Researcher: The starting design is a nanobody against the endoribonuclease YbeY from Erysipelotrichaceae, a bacterial enzyme. The two chains, each numbered sequentially from its first residue, are these.
Target: MALIINNDVNFDYDFKELFNEVIKITMLKLKLEQDYDLSVSFIDDKQIRVINRDYRHIDKSTDVISFAMLDSQDFVVQDNSDLDLGDIFISVETANKQAKALNQSVNREILFLFIHGLLHLLGYDHQKEEAEKVMIQLQEEILNEVIKKDYFEI
Starting design: QVQLVESGGGSVQPGESLRLSCQASGRTFRLYIMAWYRQAPGKQRELVARIFRAGIPIYGDSAWGRFTISRDNTRNTVYLQMTSLNVEDTAVYYCNGYIFLGGGLSGVEEYWGRGTQVTVSS

Folding the sequences together gives this model.
Amino acid sequence: MALIINNDVNFDYDFKELFNEVIKITMLKLKLEQDYDLSVSFIDDKQIRVINRDYRHIDKSTDVISFAMLDSQDFVVQDNSDLDLGDIFISVETANKQAKALNQSVNREILFLFIHGLLHLLGYDHQKEEAEKVMIQLQEEILNEVIKKDYFEI
Amino acid sequence: QVQLVESGGGSVQPGESLRLSCQASGRTFRLYIMAWYRQAPGKQRELVARIFRAGIPIYGDSAWGRFTISRDNTRNTVYLQMTSLNVEDTAVYYCNGYIFLGGGLSGVEEYWGRGTQVTVSS
Repeated sequence: MALIINNDVNFDYDFKELFNEVIKITMLKLKLEQDYDLSVSFIDDKQIRVINRDYRHIDKSTDVISFAMLDSQDFVVQDNSDLDLGDIFISVETANKQAKALNQSVNREILFLFIHGLLHLLGYDHQKEEAEKVMIQLQEEILNEVIKKDYFEI
Repeated sequence: QVQLVESGGGSVQPGESLRLSCQASGRTFRLYIMAWYRQAPGKQRELVARIFRAGIPIYGDSAWGRFTISRDNTRNTVYLQMTSLNVEDTAVYYCNGYIFLGGGLSGVEEYWGRGTQVTVSS
């Protein structure tokens, strides 16, 4: 299993251990036994707006975008192989703005956005009100469980 | 084993354009996340551009608005189209790629090319 973090915006915190813990907790809660592969990229608002425009046809910046490999027609699923979840893009600028608005640390907000992107890669959505409530509750449970660990600075 | 071979480097004048190519050998190229990095004399290596498996690009600040990364999965090639070059773009440009290991193997295989020199001078 592999997690790759692309930090091209000089963000000063190493999320590798924290994100791995999120993934472990998430897989346990969802009763998923497969190993995984995942990339996460920290970018700014101008880049995420272009991605949103060109690939989702929405010309606005946003906080997180995920592209699932499970939905790809070119993806070949191998028995007992690592599950290639896909790619998550997080806007650090939007995370900072949202953290300030919520009176939370930026690291906590990035953690919340990562959990959101991860659940989307695993097939959760929020198109319906009931599906949205289930997803949000699961996000909060995962976030709270990770925060309880004394060794993570959020 | 994958090898990455850059080409298209050279000397140009300010304001000119140049296209770099990186040919990948070996395994299925379409599963690679590919990138261009550069290193100017006395500076740290920096990201120029990255292109994901679905063709989604991201750019470093120095490349924004001037450079375009693209890929051709049928030719196992990633390109960097550079326009409006200036003397600050003088560097060795490196091709980079990584792939997640499948088939029950954990981890990532990452590969670097040897680099191609780009020189912008009058």
How does the design sit on the target?

Modeller: Mostly through its second loop, CDR2, with CDR3 alongside. In CDR2, Arg50 forms a salt bridge with target Asp8, and Arg53 does the same with target Asp84 and Asp87. Between and beyond them, Phe52 lies on target Phe89 and Asp87, Ile56 fits among target Ile51, Tyr55, Phe67 and Phe89, and Ile58 touches target Ile43 and Phe89. In CDR3, Phe100 covers target Ala2, Ile4, Asp37, Leu38 and Ser39, while Tyr98 and Val108 both rest on target Ile4. All of this, structures and binding outcomes alike, is computed; nothing here has been measured.

Researcher: The starting design is the first template. Does Arg53 to Asn compromise binding relative to it?

Modeller: Yes, by a large margin in the predictions, so the template keeps Arg53. That arginine packs on target Met69 and pairs with Asp84 and Asp87. Asparagine is shorter and uncharged, so it cannot replace those salt bridges, which probably explains the loss. The model gives no reliable placement for the new side chain.

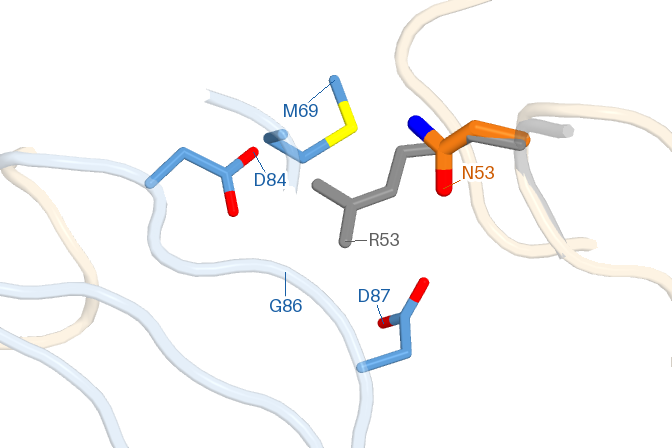
Arg53 to Asn laid onto the template's pose, with the old side chain gray, the new one orange, and target Met69, Asp84, Gly86 and Asp87 blue. These views use one predicted model apiece and draw its polar contacts as dashes; the text follows the consensus of the predictions, so the two can differ.

Researcher: How would you characterise the impact of Arg50 to Gln, also in CDR2, on the bound state?

Modeller: It is predicted to be strongly destabilised, and Arg50 stays. Arg50 packs on target Asn6 and forms a salt bridge with target Asp8. Glutamine is polar but neutral, so the likely cost is the charge pairing. Where Gln50 would settle is uncertain.

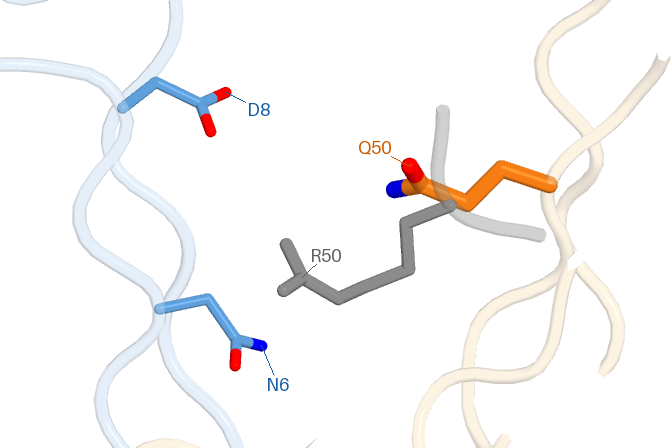
Arg50 to Gln, shown with target Asn6 and Asp8.

Researcher: How does Val108 to Met, in CDR3, change affinity for the target?

Modeller: It probably lowers it, a plain loss rather than a large one, and the template is unchanged. Valine packs on target Ile4, and so does methionine. The listed contacts therefore don't explain the result; the longer side chain may simply fit less well.

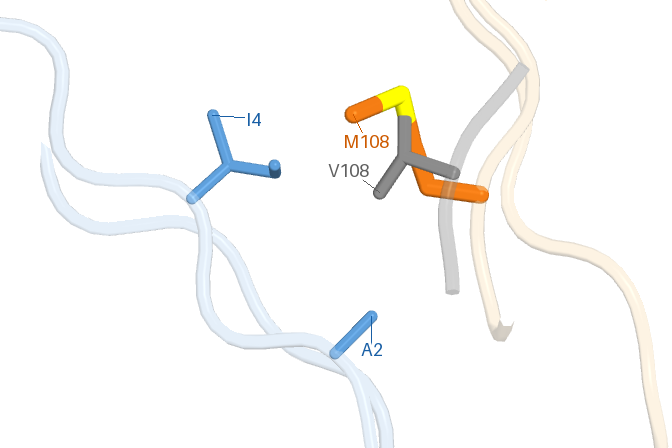
Val108 to Met, shown with target Ala2 and Ile4.

Researcher: Back at position 50, is the candidate with Arg50 to Ser a worse binder than the template?

Modeller: Yes, it is predicted to bind far worse, so Arg50 remains. Serine is small and neutral, and like glutamine it cannot form the salt bridge with target Asp8. Two different polar replacements now point the same way, which suggests that the positive charge matters here. The model is again unsure of the new side chain's contacts.

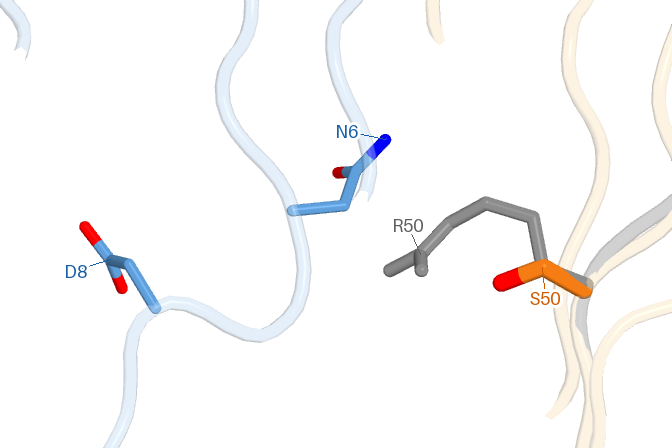
Arg50 to Ser, shown with target Asn6 and Asp8.

Researcher: Would Ile58 to Ser, near the end of CDR2, make the binder better?

Modeller: Probably not; it looks worse, and Ile58 is kept. Isoleucine packs on target Ile43 and Phe89. Serine gives that up for a hydrogen bond to target Gln47. The new bond apparently doesn't repay the lost hydrophobic contact.

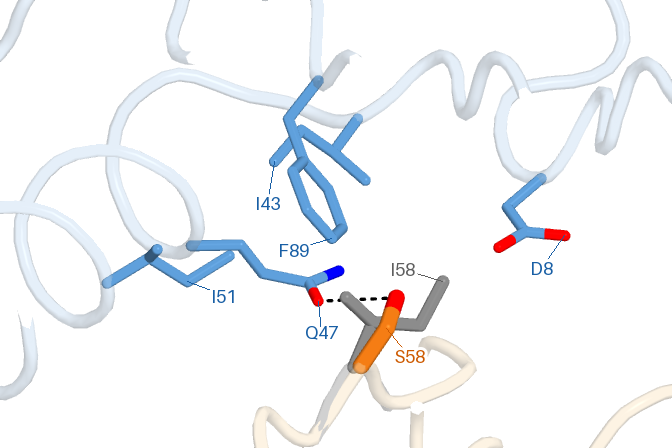
Ile58 to Ser, shown with target Asp8, Ile43, Gln47, Ile51 and Phe89.

Researcher: Does Phe52 to Leu compromise binding relative to the template?

Modeller: Yes, and the predicted loss is large, so Phe52 stays. Phenylalanine lies against target Asp87 and Phe89. Leucine is still hydrophobic, but it is smaller and not aromatic, so greasiness alone is probably not enough beside Phe89. No dependable contacts are modelled for Leu52.

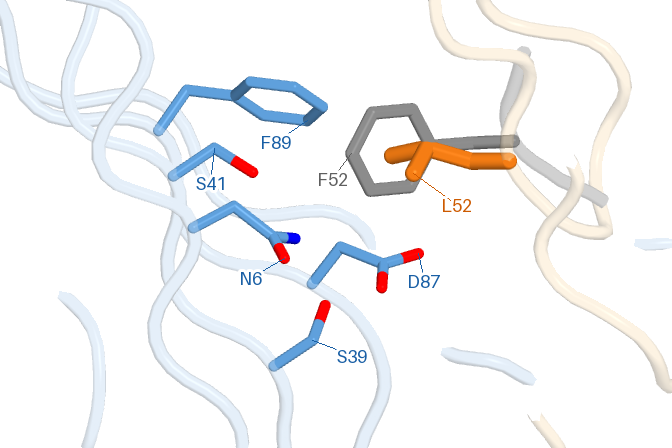
Phe52 to Leu, shown with target Asn6, Ser39, Ser41, Asp87 and Phe89.

Researcher: How would you characterise the impact of Phe100 to Asn, in CDR3, on the bound state?

Modeller: It is strongly destabilised in the predictions, and the template keeps Phe100. The phenylalanine spreads over target Ala2, Ile4, Asp37, Leu38 and Ser39. Asparagine is smaller and polar, a poor substitute on a largely hydrophobic patch, which is the likely reason. Its own position is not predicted with confidence.

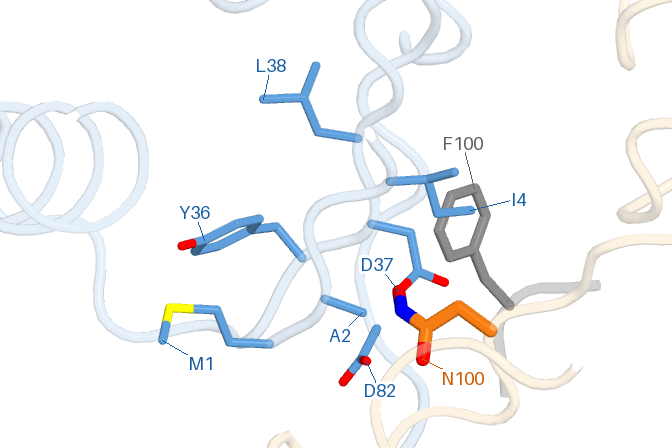
Phe100 to Asn, shown with target Met1, Ala2, Ile4, Tyr36, Asp37, Leu38 and Asp82.

Researcher: How does Val108 to Gln change affinity for the target?

Modeller: It probably lowers it a great deal, so Val108 remains. Valine's partner is target Ile4, and a polar amide is a weaker match for that hydrophobic side chain. Methionine at this position was also predicted to be worse, though less severely, so both size and polarity may count. Gln108 has no trustworthy modelled contacts.

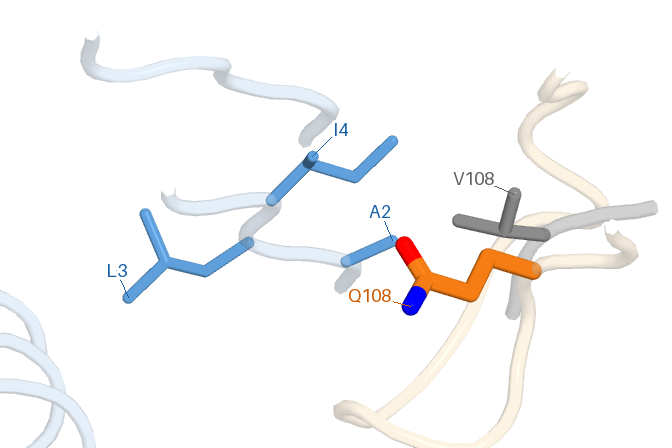
Val108 to Gln, shown with target Ala2, Leu3 and Ile4.

Researcher: The next candidate carries two substitutions, Ile56 to Thr in CDR2 and Gly102 to Ala in CDR3. Is it a worse binder than the template?

Modeller: Yes, far worse as predicted, and neither substitution is carried forward. Ile56 sits among target Ile51, Tyr55, Phe67 and Phe89, where threonine would be more polar. Gly102 has no lasting contact with the target. That makes Ile56 the more obvious suspect, but the pair was never separated, so the blame can't be assigned.

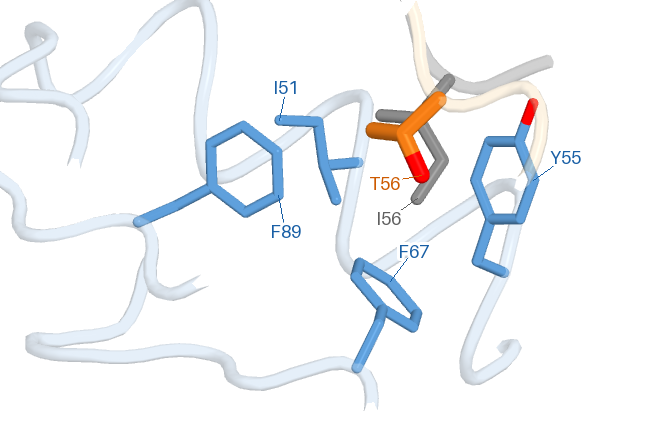
Ile56 to Thr, from the paired candidate, shown with target Ile51, Tyr55, Phe67 and Phe89.

Researcher: Would Tyr59 to Asn together with Gly104 to Asn make the binder better?

Modeller: Probably not; it looks far worse, and both original residues stay. Tyr59 bonds to target Gln47 through its backbone, not its side chain, and Gly104 only grazes target Asn80, Ser81 and Asp82. Those contacts don't account for so large a loss, nor do they show which substitution is responsible.

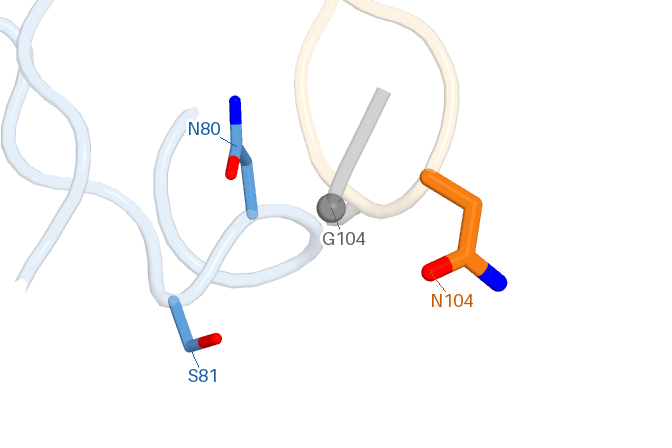
Gly104 to Asn, from the paired candidate, shown with target Asn80 and Ser81.

Researcher: Does the pair Phe52 to Gly and Phe100 to Leu compromise binding relative to the template?

Modeller: Yes, severely, according to the predictions, and both phenylalanines are retained. Glycine removes the whole side chain that faces target Asp87 and Phe89. Since leucine at 52 was already predicted to be far worse, that change may be enough by itself. The effect of leucine at 100 therefore stays unknown.

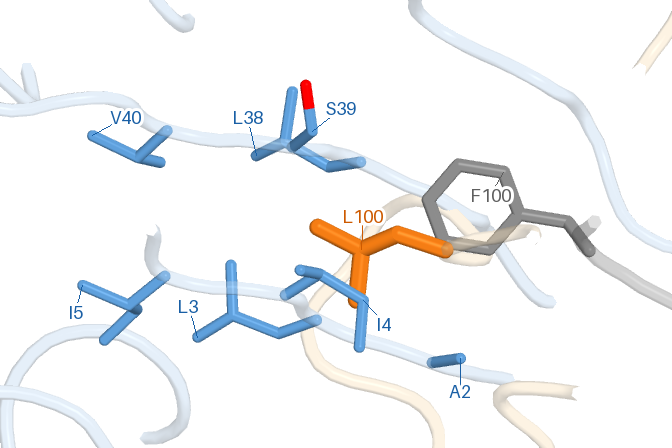
Phe100 to Leu, from the paired candidate, laid onto the template's pose with target Ala2, Leu3, Ile4, Ile5, Leu38, Ser39 and Val40.

Researcher: How would you characterise the impact of Ala54 to Lys, in CDR2, on the bound state?

Modeller: It is predicted to be stabilised, so this candidate becomes the template. Ala54 has no steady contact with the target. Lys54 packs on target Met69 and hydrogen-bonds to the backbone of target Ala68. A longer side chain with a polar end probably reaches what alanine cannot.

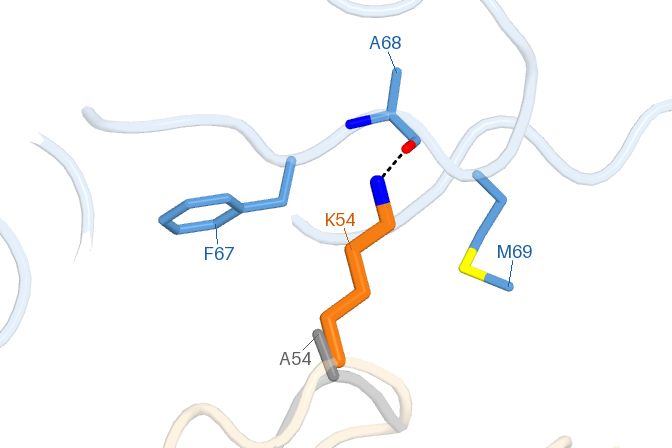
Ala54 to Lys, shown with target Phe67, Ala68 and Met69.

Researcher: With Lys54 in the template, how does Gly55 to Asp change affinity for the target?

Modeller: It probably lowers it, so Gly55 stays beside Lys54. The backbone hydrogen bond from position 55 to target Tyr55 survives, but neighbouring Lys54 loses its packing on target Met69. That lost contact is the likeliest cost of adding a charged side chain here.

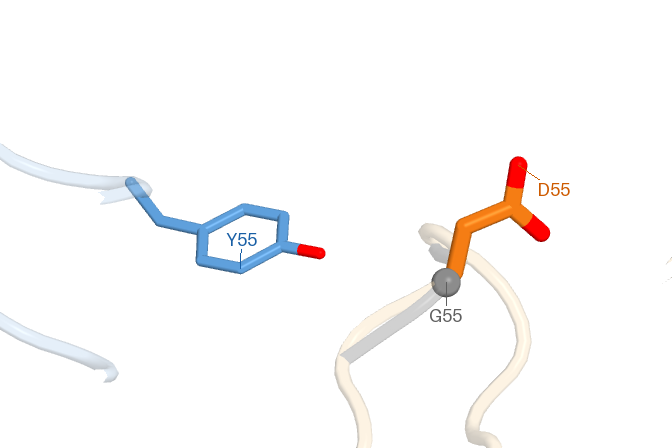
Gly55 to Asp, shown with target Tyr55.

Researcher: Is the candidate with Tyr98 to Gln, in CDR3, a worse binder than the template?

Modeller: No, it is predicted to bind better, and Gln98 joins Lys54 in the template. Tyr98 packs on target Ile4; Gln98 keeps that contact and adds a hydrogen bond to target Asn6. Nearby, Ile58 gains contact with target Asp8 and Phe100 with target Leu3. The polar match to Asn6 may help, with some doubt, because Tyr98 makes the same bond in the starting design.

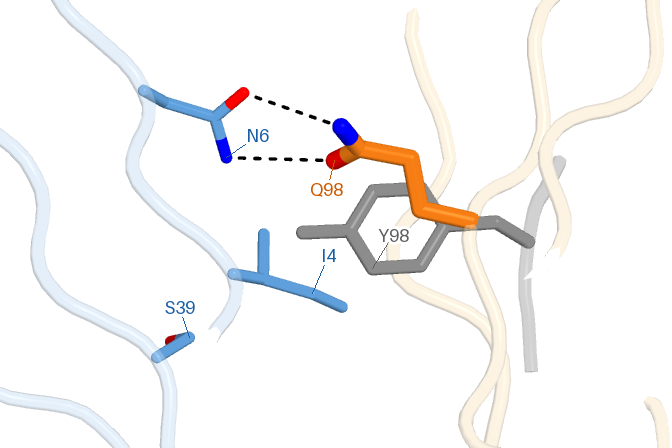
Tyr98 to Gln, shown with target Ile4, Asn6 and Ser39.

Researcher: Would Leu31 to Arg in CDR1, combined with Leu101 to Pro in CDR3, make the binder better?

Modeller: Probably, yes, and both substitutions enter the template. Leu31 merely brushes target Met69, whereas Arg31 forms salt bridges with target Asp37 and Asp84. Pro101 has no steady contact, and Leu101 had only a faint one with Asp37. There are losses too: Phe100 no longer packs on target Leu3, and Ser106 drops its hydrogen bond to the backbone of target Met1. The new charge pairing is the plausible gain, but the two substitutions aren't tested apart.

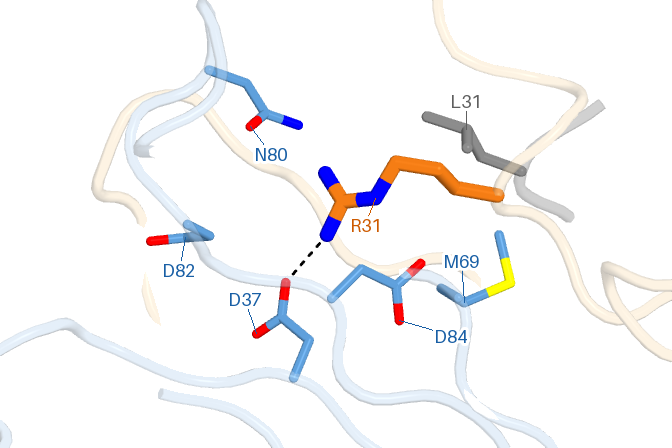
Leu31 to Arg, from the paired candidate, shown with target Asp37, Met69, Asn80, Asp82 and Asp84.

Researcher: Which candidate is best overall?

Modeller: That last one, with Arg31, Lys54, Gln98 and Pro101. It is predicted to bind far better than the starting design, with a confidently modelled interface.
Final design: QVQLVESGGGSVQPGESLRLSCQASGRTFRRYIMAWYRQAPGKQRELVARIFRKGIPIYGDSAWGRFTISRDNTRNTVYLQMTSLNVEDTAVYYCNGQIFPGGGLSGVEEYWGRGTQVTVSS

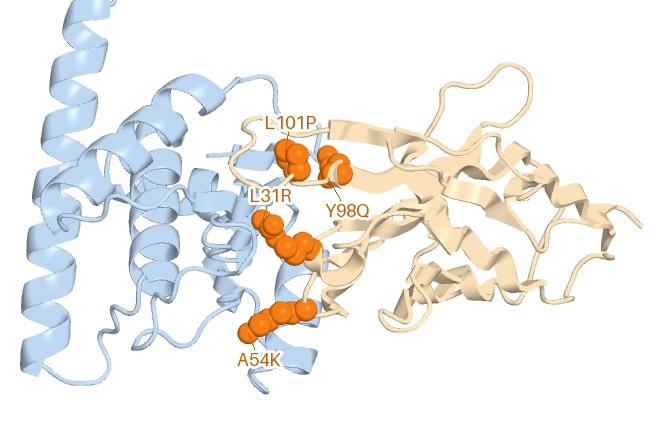
The whole final complex, with the target pale blue, the binder pale orange, and the side chains that differ from the starting design as orange spheres.

Researcher: What does this target want from a binder?

Modeller: The predictions favor positive charge facing its acidic residues. Arginine belongs at 50, opposite Asp8, and at 53, opposite Asp84 and Asp87; the neutral replacements tried there all look much worse. Arginine at 31 also seems useful, though it was only seen together with Pro101.

Between those charges, the target wants hydrophobic side chains that fit. Phenylalanine is favored at 52, where even leucine fails, and at 100, where asparagine fails and leucine remains unresolved. Isoleucine suits 58 better than serine, and valine suits 108 better than methionine or glutamine. Isoleucine at 56 looks well placed, but its only test was in a pair.

At the edges, reach and polarity can pay: lysine at 54 and glutamine at 98 are both favored. Glycine at 55 is better left alone than changed to aspartate. Above all, avoid giving up an arginine's charge or a well-packed hydrophobic side chain for a small or neutral polar one.